Side-chain replacements in a nanobody against a 2'-5' RNA ligase

The target was a 2'-5' RNA ligase from Micromonosporaceae.

Target sequence: MRTVELVCDPALEATVRAAWDRLAAVGLPSLARNIHPTNRPHLTLAAVDAFPPGAQARLAALCAAALPLPTHLDRITVLDGSAPLVWLVRPTPALTALHAGVWAVLSAAEGRRPWHEPGRWIPHLSLALRFRDADRRRARAVAGAARPTGAFVGARSYDGETRTVTALGG

Starting nanobody, numbered sequentially along the chain: QVQLQESGGGLVQPGGSLRLSCAASGFTFDVLQTSWVRQAPGEGREWVSSILYDSGVTYYADSVKGRFTIARDNVKNTLYLLMDSLKSDDTAVYYCARFDSEDGKWSWGQGTQVTVSS

Folding the sequences together gives this model.
Amino acid sequence: MRTVELVCDPALEATVRAAWDRLAAVGLPSLARNIHPTNRPHLTLAAVDAFPPGAQARLAALCAAALPLPTHLDRITVLDGSAPLVWLVRPTPALTALHAGVWAVLSAAEGRRPWHEPGRWIPHLSLALRFRDADRRRARAVAGAARPTGAFVGARSYDGETRTVTALGG
Amino acid sequence: QVQLQESGGGLVQPGGSLRLSCAASGFTFDVLQTSWVRQAPGEGREWVSSILYDSGVTYYADSVKGRFTIARDNVKNTLYLLMDSLKSDDTAVYYCARFDSEDGKWSWGQGTQVTVSS
């Protein structure tokens, strides 16, 4: 699996990591428990099995032209499907345009994940994987009720086979 | 709780036009996007079009691009789908859907039938 991901400015990243830590401190599921060096707060724009030829350069150019992107987090919730606990990201015209561009660059990719299709995609930062919906309100009380602002300032691709990241641009 | 009700479906000839409406009632706290989805007999649901709440940016499936237009009226809390150049393949029940940030789930209406037949 290969992803295209945005990463936060340092202050927003610290805010999200603090929420991860608060969840872990009370025994709730949290990404704070993932000690792998590539683990950091991020927004996934797309996921595929493999990039088509030339896609990485095109993605890097697209991200470099769009970043930094001001962002505003919305509330914390549990999404349907795989049930991650997430901080929702408010979509803006600039974020939406970048996402649509990334989707188009990857139109020939193998295994392009359908939940990242424009119109189905709900932008978010994960706080935990496979979280019980029954614990949603407790998670909000512990992780925070704030709707912080900041910016996405970098882009990367994660390679799930090698567990490595590659910067996309800049 | 948001309650969604679609209307404006019916029987139309190929090449014809329809306007679907989706009225929302009840509490609406945070709405990130709203969408039209359709389901033909014996098939799964197919996404048709979406509009983002804040920006008004619109998205369309390739199968309807250039023929359908999504619009909304925030004063009336109503979503529209203007369908032109209808084809028999557009025959389906059309649903509107809104993402609810509180529940992390999509809310759906009951649907309205569109039939394109000569």

All structures and binding effects described here were computed, and none was measured.

1. Carrying aspartate 54 to isoleucine and serine 55 to aspartate, the binder was predicted to attach about as firmly as the starting design, the initial baseline. These CDR2 replacements gave up a salt bridge to the target's Arg90 and packing against its Pro93, and Ile54 only grazed its Asp74. In CDR3, Glu102 took over the target's Arg136 from Asp103 and also paired with its Arg137, which may have offset the losses. Neither replacement was kept.

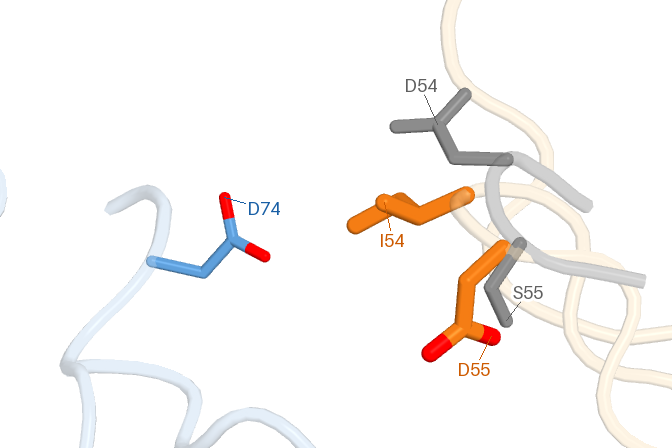
Aspartate 54 to isoleucine and serine 55 to aspartate near target Asp74, with the old binder laid onto the new pose, old side chains gray, new ones orange and the target residue blue. In every panel, a dashed line is a polar contact in that particular model; the text counts only contacts that most of the models share.

2. For serine 101 to glutamate with lysine 105 to tyrosine, the computed call was far worse. In CDR3, Ser101 had lightly brushed a target patch including Asp74, Arg75 and Leu88, while Lys105 had rested against the target's Asp80. The variant could not be placed reliably. Adding an acid near one aspartate and removing a base beside another were both plausible faults.

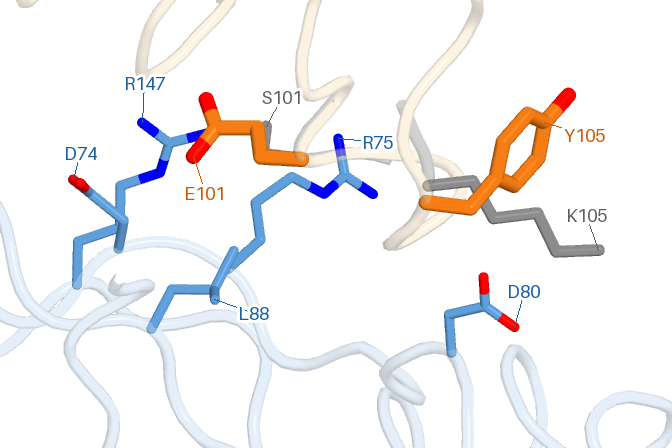
Serine 101 to glutamate and lysine 105 to tyrosine, with target Asp74, Arg75, Asp80 and Leu88.

3. According to the structural model, serine 101 to glutamine with glycine 104 to serine greatly decreased binding. No convincing complex emerged. In the baseline, the backbone of CDR3's Gly104 had hydrogen-bonded to the target's Thr77, an approach that perhaps left no room for a side chain. The longer residue at 101 could equally have been responsible.

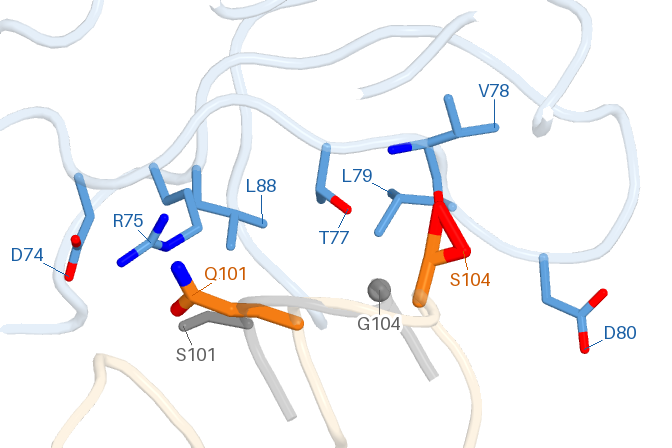
Serine 101 to glutamine and glycine 104 to serine, with target Asp74, Arg75, Thr77 and Leu88.

4. Once glutamate 102 to aspartate and glycine 104 to threonine were made, the predicted interaction was severely undermined. Glu102 had tied CDR3 to the target through salt bridges with Arg75 and Arg140 and backbone hydrogen bonds to Thr77 and Arg140. Aspartate kept the charge but shortened the reach, and threonine added a branched side chain near the target's strand. Either could have left the variant without a dependable pose.

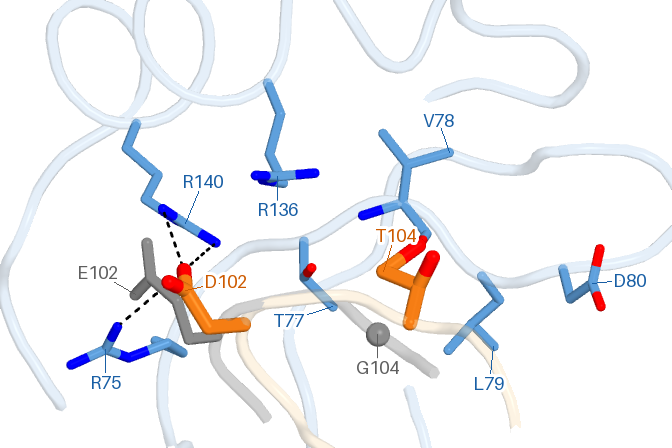
Glutamate 102 to aspartate and glycine 104 to threonine, with target Arg75, Thr77, Arg136 and Arg140.

5. Carrying glycine 104 to arginine alone, the binder was expected to attach far less firmly. Again its position on the target was uncertain, but here the loss belonged to a single residue. Serine, threonine and arginine at 104 had all appeared in much poorer variants, suggesting that the backbone bond to the target's Thr77 needed glycine's small size or conformational freedom. The starting design remained the baseline.

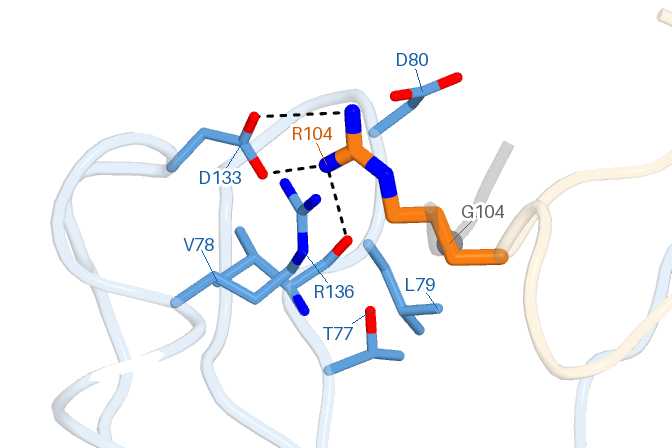
Glycine 104 to arginine, with target Thr77, Val78, Leu79, Asp80, Asp133 and Arg136.

6. For glutamine 33 to arginine with serine 101 to threonine, the predicted call was better. In CDR1, Gln33 had hydrogen-bonded to the target backbone at Gly119, whereas Arg33, longer and richer in donors, also reached the backbone at Pro118 and Trp121. With its extra methyl, Thr101 settled against the target's Arg75 and Leu88, which serine had only skimmed. Glu102 gained a salt bridge to target Arg137, and Asp103 lost its bridge to target Arg136. Either replacement could have supplied the gain, and both entered the baseline.

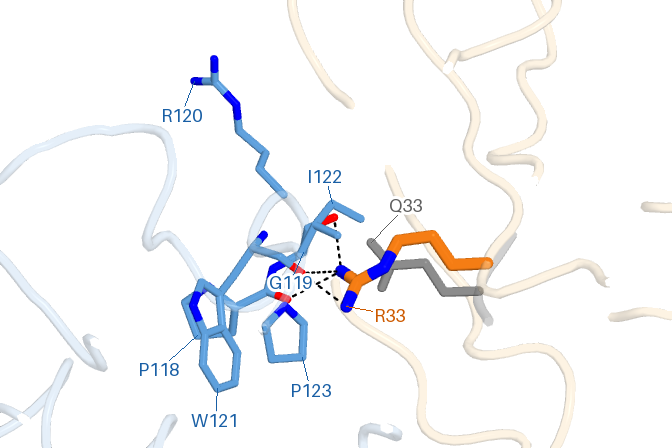
Glutamine 33 to arginine, with the target loop from Pro118 to Pro123.

7. According to the model, serine 35 to glutamine with aspartate 100 to tyrosine increased binding. Ser35 in CDR1 had made only glancing contact with the target's Gly119, and Gln35 made no lasting contact. Position 100 in CDR3 had no consistent contact before or after. Thr101 gained a hydrogen bond to the target's Arg75, perhaps through a shift in the loop, but direct contacts did not explain the result. Both replacements were carried forward.

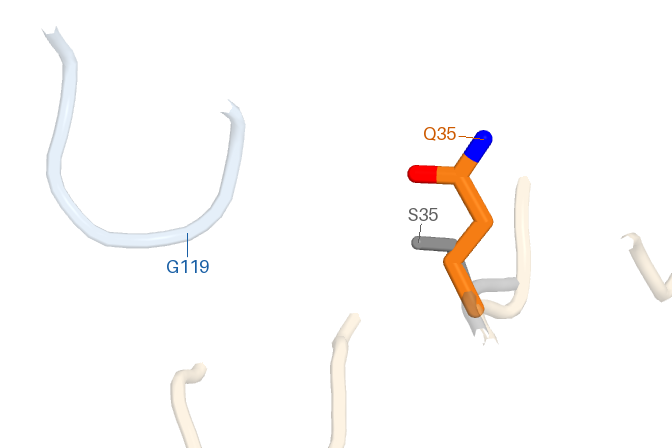
Serine 35 to glutamine, with target Gly119.

8. Once tyrosine 59 to asparagine was made, the modelled interaction was undermined. The CDR2 ring had lain against the target's Pro118 and Gly119, while the shorter amide merely grazed its Thr96. Aromatic rings pack well on proline and exposed backbone, and losing that surface probably outweighed new packing between the binder's Arg33 and target Gly119. Tyrosine stayed.

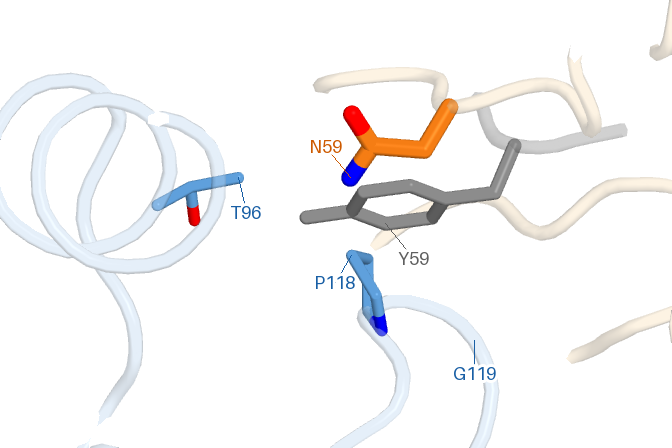
Tyrosine 59 to asparagine, with target Thr96, Pro118 and Gly119.

9. Carrying leucine 32 to arginine and tyrosine 59 to serine, the binder was predicted to attach much less firmly. Leu32 in CDR1 had sat just within reach of the target's Asp74 and Pro91, and the variant gave no trustworthy pose for comparison. Removing the ring from the target's Pro118 and Gly119 probably hurt again, and a long, charged residue at 32 may have added to the damage.

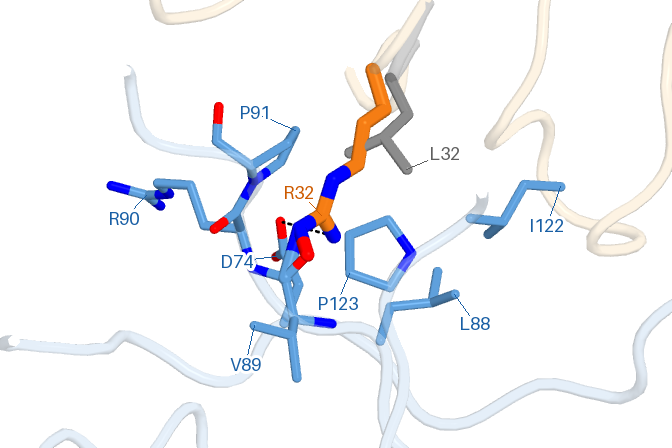
Leucine 32 to arginine, with target Asp74, Leu88, Arg90 and Pro91.

10. For leucine 52 to glycine with tyrosine 59 to asparagine, the computed call was far worse. The binder found no well-defined position after losing the CDR2 side chains that had covered the target's Pro91 and Pro118. Asn59 alone had cost less, so glycine at 52 probably contributed, by removing hydrophobic contact or loosening the loop.

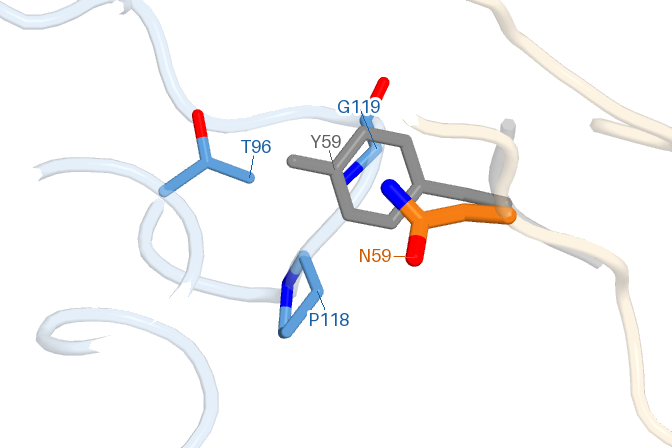
Tyrosine 59 to asparagine, shown beside target Thr96, Pro118 and Gly119.

11. According to the structural model, leucine 52 to tyrosine with threonine 101 to tryptophan sharply decreased binding. Tyr52 kept contact with the target's Pro91, added its Gly119 and hydrogen-bonded to its Trp121 backbone. Trp101 spread across target Asp74, Arg75 and Leu88 through Pro91, but lacked the hydrogen bonds that Thr101 had made to target Arg75 and Thr77. Other contacts shifted too, and the binder's Asp30 lost its salt bridge to target Arg147. The indole may have unseated CDR3, although the replacements were not tested separately. Neither was kept.

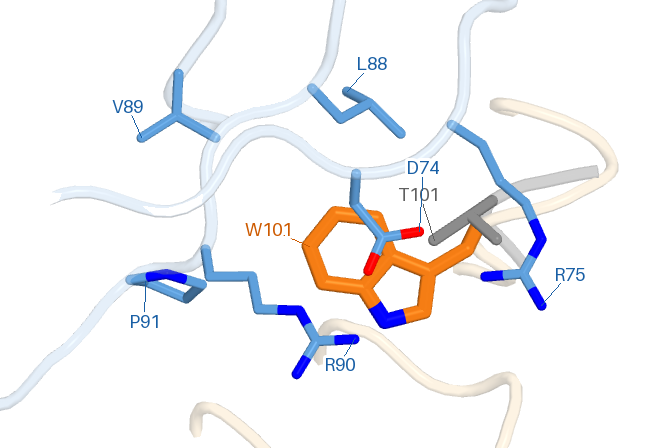
Threonine 101 to tryptophan, with target Asp74, Arg75 and Leu88 through Pro91.

12. Once leucine 52 to tryptophan was made, the predicted interaction was strengthened. Leucine had packed only against the target's Pro91, whereas the indole also reached its Thr96, Trp121 and Pro123, a largely nonpolar surface that seemed to suit a broad ring. In CDR1, the Val31 backbone gained a hydrogen bond to the target's Arg90, Leu32 came to rest on that same arginine, and Arg33 traded packing on target Ile122 for Gly119. This variant became the baseline.

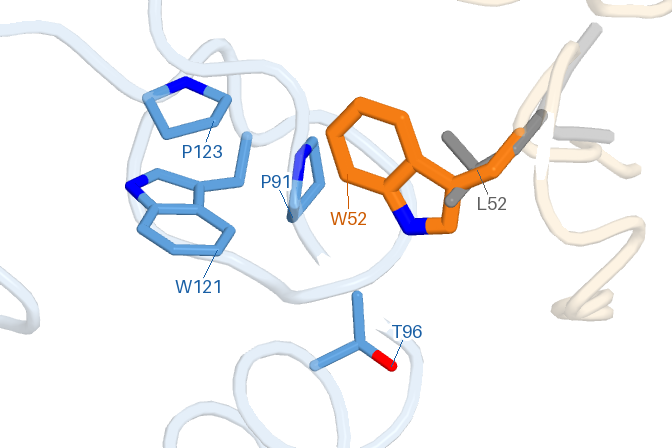
Leucine 52 to tryptophan, with target Pro91, Thr96, Trp121 and Pro123.

13. Carrying tyrosine 59 to histidine and threonine 101 to glycine, the binder was expected to hold far less firmly. His59 still lay on the target's Pro118 but no longer on its Gly119. Gly101 preserved the backbone bond to target Thr77, while forfeiting threonine's hydrogen bonds to target Asp74 and Arg75 and its packing there and on Leu88. The CDR1 contacts with target Arg90 and Glu102's salt bridge to target Arg136 also went. Emptying position 101 looked costly, though histidine may have shared the blame.

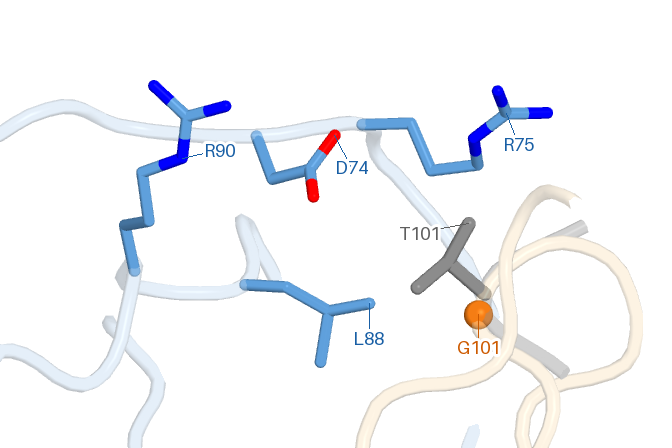
Threonine 101 to glycine, with target Asp74, Arg75, Leu88 and Arg90.

14. For tryptophan 52 to glutamate with aspartate 54 to serine, the predicted call was worse. Of the target surface under the indole, Glu52 retained only Pro91. Ser54 could not replace the salt bridge to target Arg90, and the binder's Val31 and Leu32 also let go of that arginine. Since the first variant had shed this bridge without evident cost, exchanging the ring for a charge seemed the likelier cause.

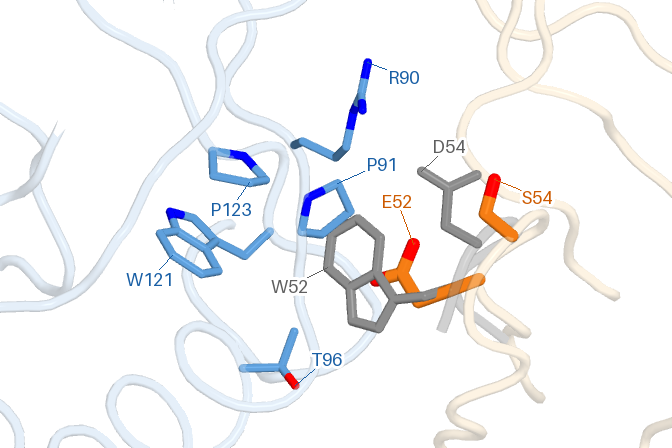
Tryptophan 52 to glutamate and aspartate 54 to serine, with target Arg90, Pro91, Thr96, Trp121 and Pro123.

15. According to the model, aspartate 30 to serine with serine 55 to arginine decreased binding. Asp30 in CDR1 had hovered at the edge of the target's Arg75 and Arg90, and serine made no stable contact. Arg55 lay against target Pro93, as Ser55 had. Meanwhile the binder's Val31, Leu32 and Asp54 all lost their hold on target Arg90. Both replacements made the binder more positive, which may have been unwelcome near these arginines, and the baseline stood.

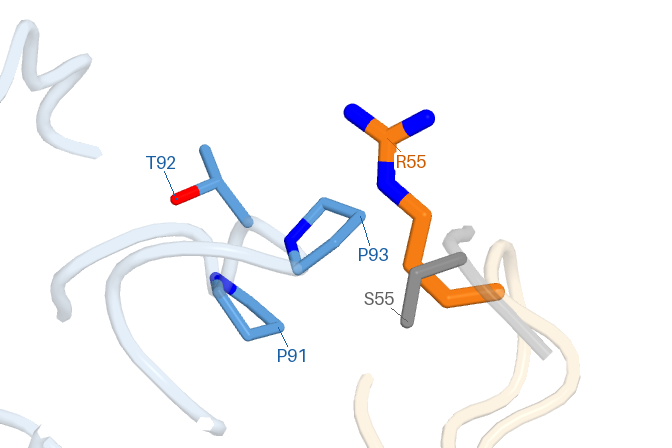
Serine 55 to arginine, with target Pro91, Thr92 and Pro93.

16. Once leucine 32 to phenylalanine was made, the computed interaction was badly undermined. The ring left the target's Arg90 for its Leu88, Pro91, Ile122 and Pro123, seemingly good hydrophobic partners. However, Val31 lost its backbone bond to target Arg90, Tyr59 its packing on target Gly119, and Thr101 its packing on target Asp74. The larger side chain may have acted as a wedge, gaining contacts at the expense of the surrounding fit. It was not kept.

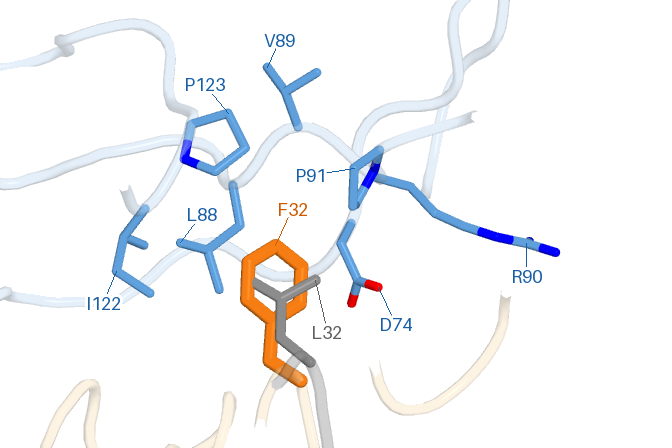
Leucine 32 to phenylalanine, with target Leu88, Arg90, Pro91, Ile122 and Pro123.

The best design was variant 12, predicted to bind far better than the start, with a confidently modelled interface. It carried glutamine 33 to arginine, serine 35 to glutamine, leucine 52 to tryptophan, aspartate 100 to tyrosine and serine 101 to threonine.

Final sequence: QVQLQESGGGLVQPGGSLRLSCAASGFTFDVLRTQWVRQAPGEGREWVSSIWYDSGVTYYADSVKGRFTIARDNVKNTLYLLMDSLKSDDTAVYYCARFYTEDGKWSWGQGTQVTVSS

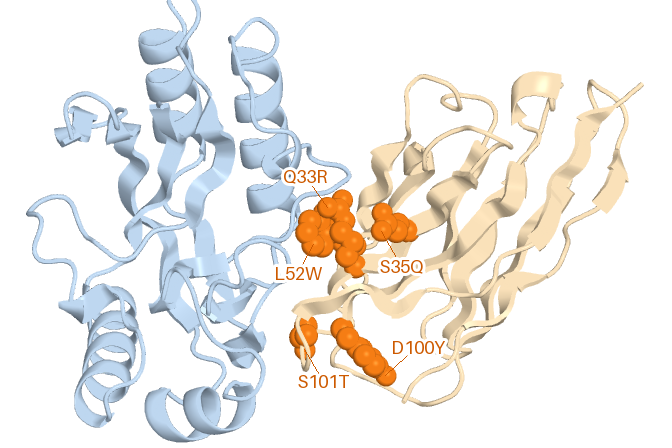
The whole final complex, with the target pale blue, the binder pale orange and side chains that differ from the start as orange spheres.

The predictions favored a binder that laid its CDR3 backbone against the target's Thr77, with glycine at 104 and a small residue able to both pack and hydrogen-bond, such as threonine, at 101. Around these, the best design retained Glu102 against target Arg75, Arg136 and Arg140, Lys105 against target Asp80 and Asp133, and Phe99 on target Leu79, Leu88 and Ile122, although none was varied alone.

On the target's proline-rich surface, the predictions favored aromatic rings: tryptophan at binder position 52 against target Pro91, Trp121 and Pro123, and tyrosine at 59 against target Pro118 and Gly119. Single replacements supported both choices. Arginine at 33 offered hydrogen bonds to the neighboring target backbone but was tested only alongside Thr101, and the binder's Gln35 and Tyr100 helped as a pair for no clear structural reason.

The clearest things to avoid in the binder were arginine at 104, and probably any side chain there, phenylalanine in place of Leu32, and loss of Tyr59. Paired replacements also argued against a long, bulky or absent side chain at 101, glycine or an acid at 52, and added positive charge near the target's Arg90. Extra bulk was favored where it left the neighboring hydrogen bonds largely intact.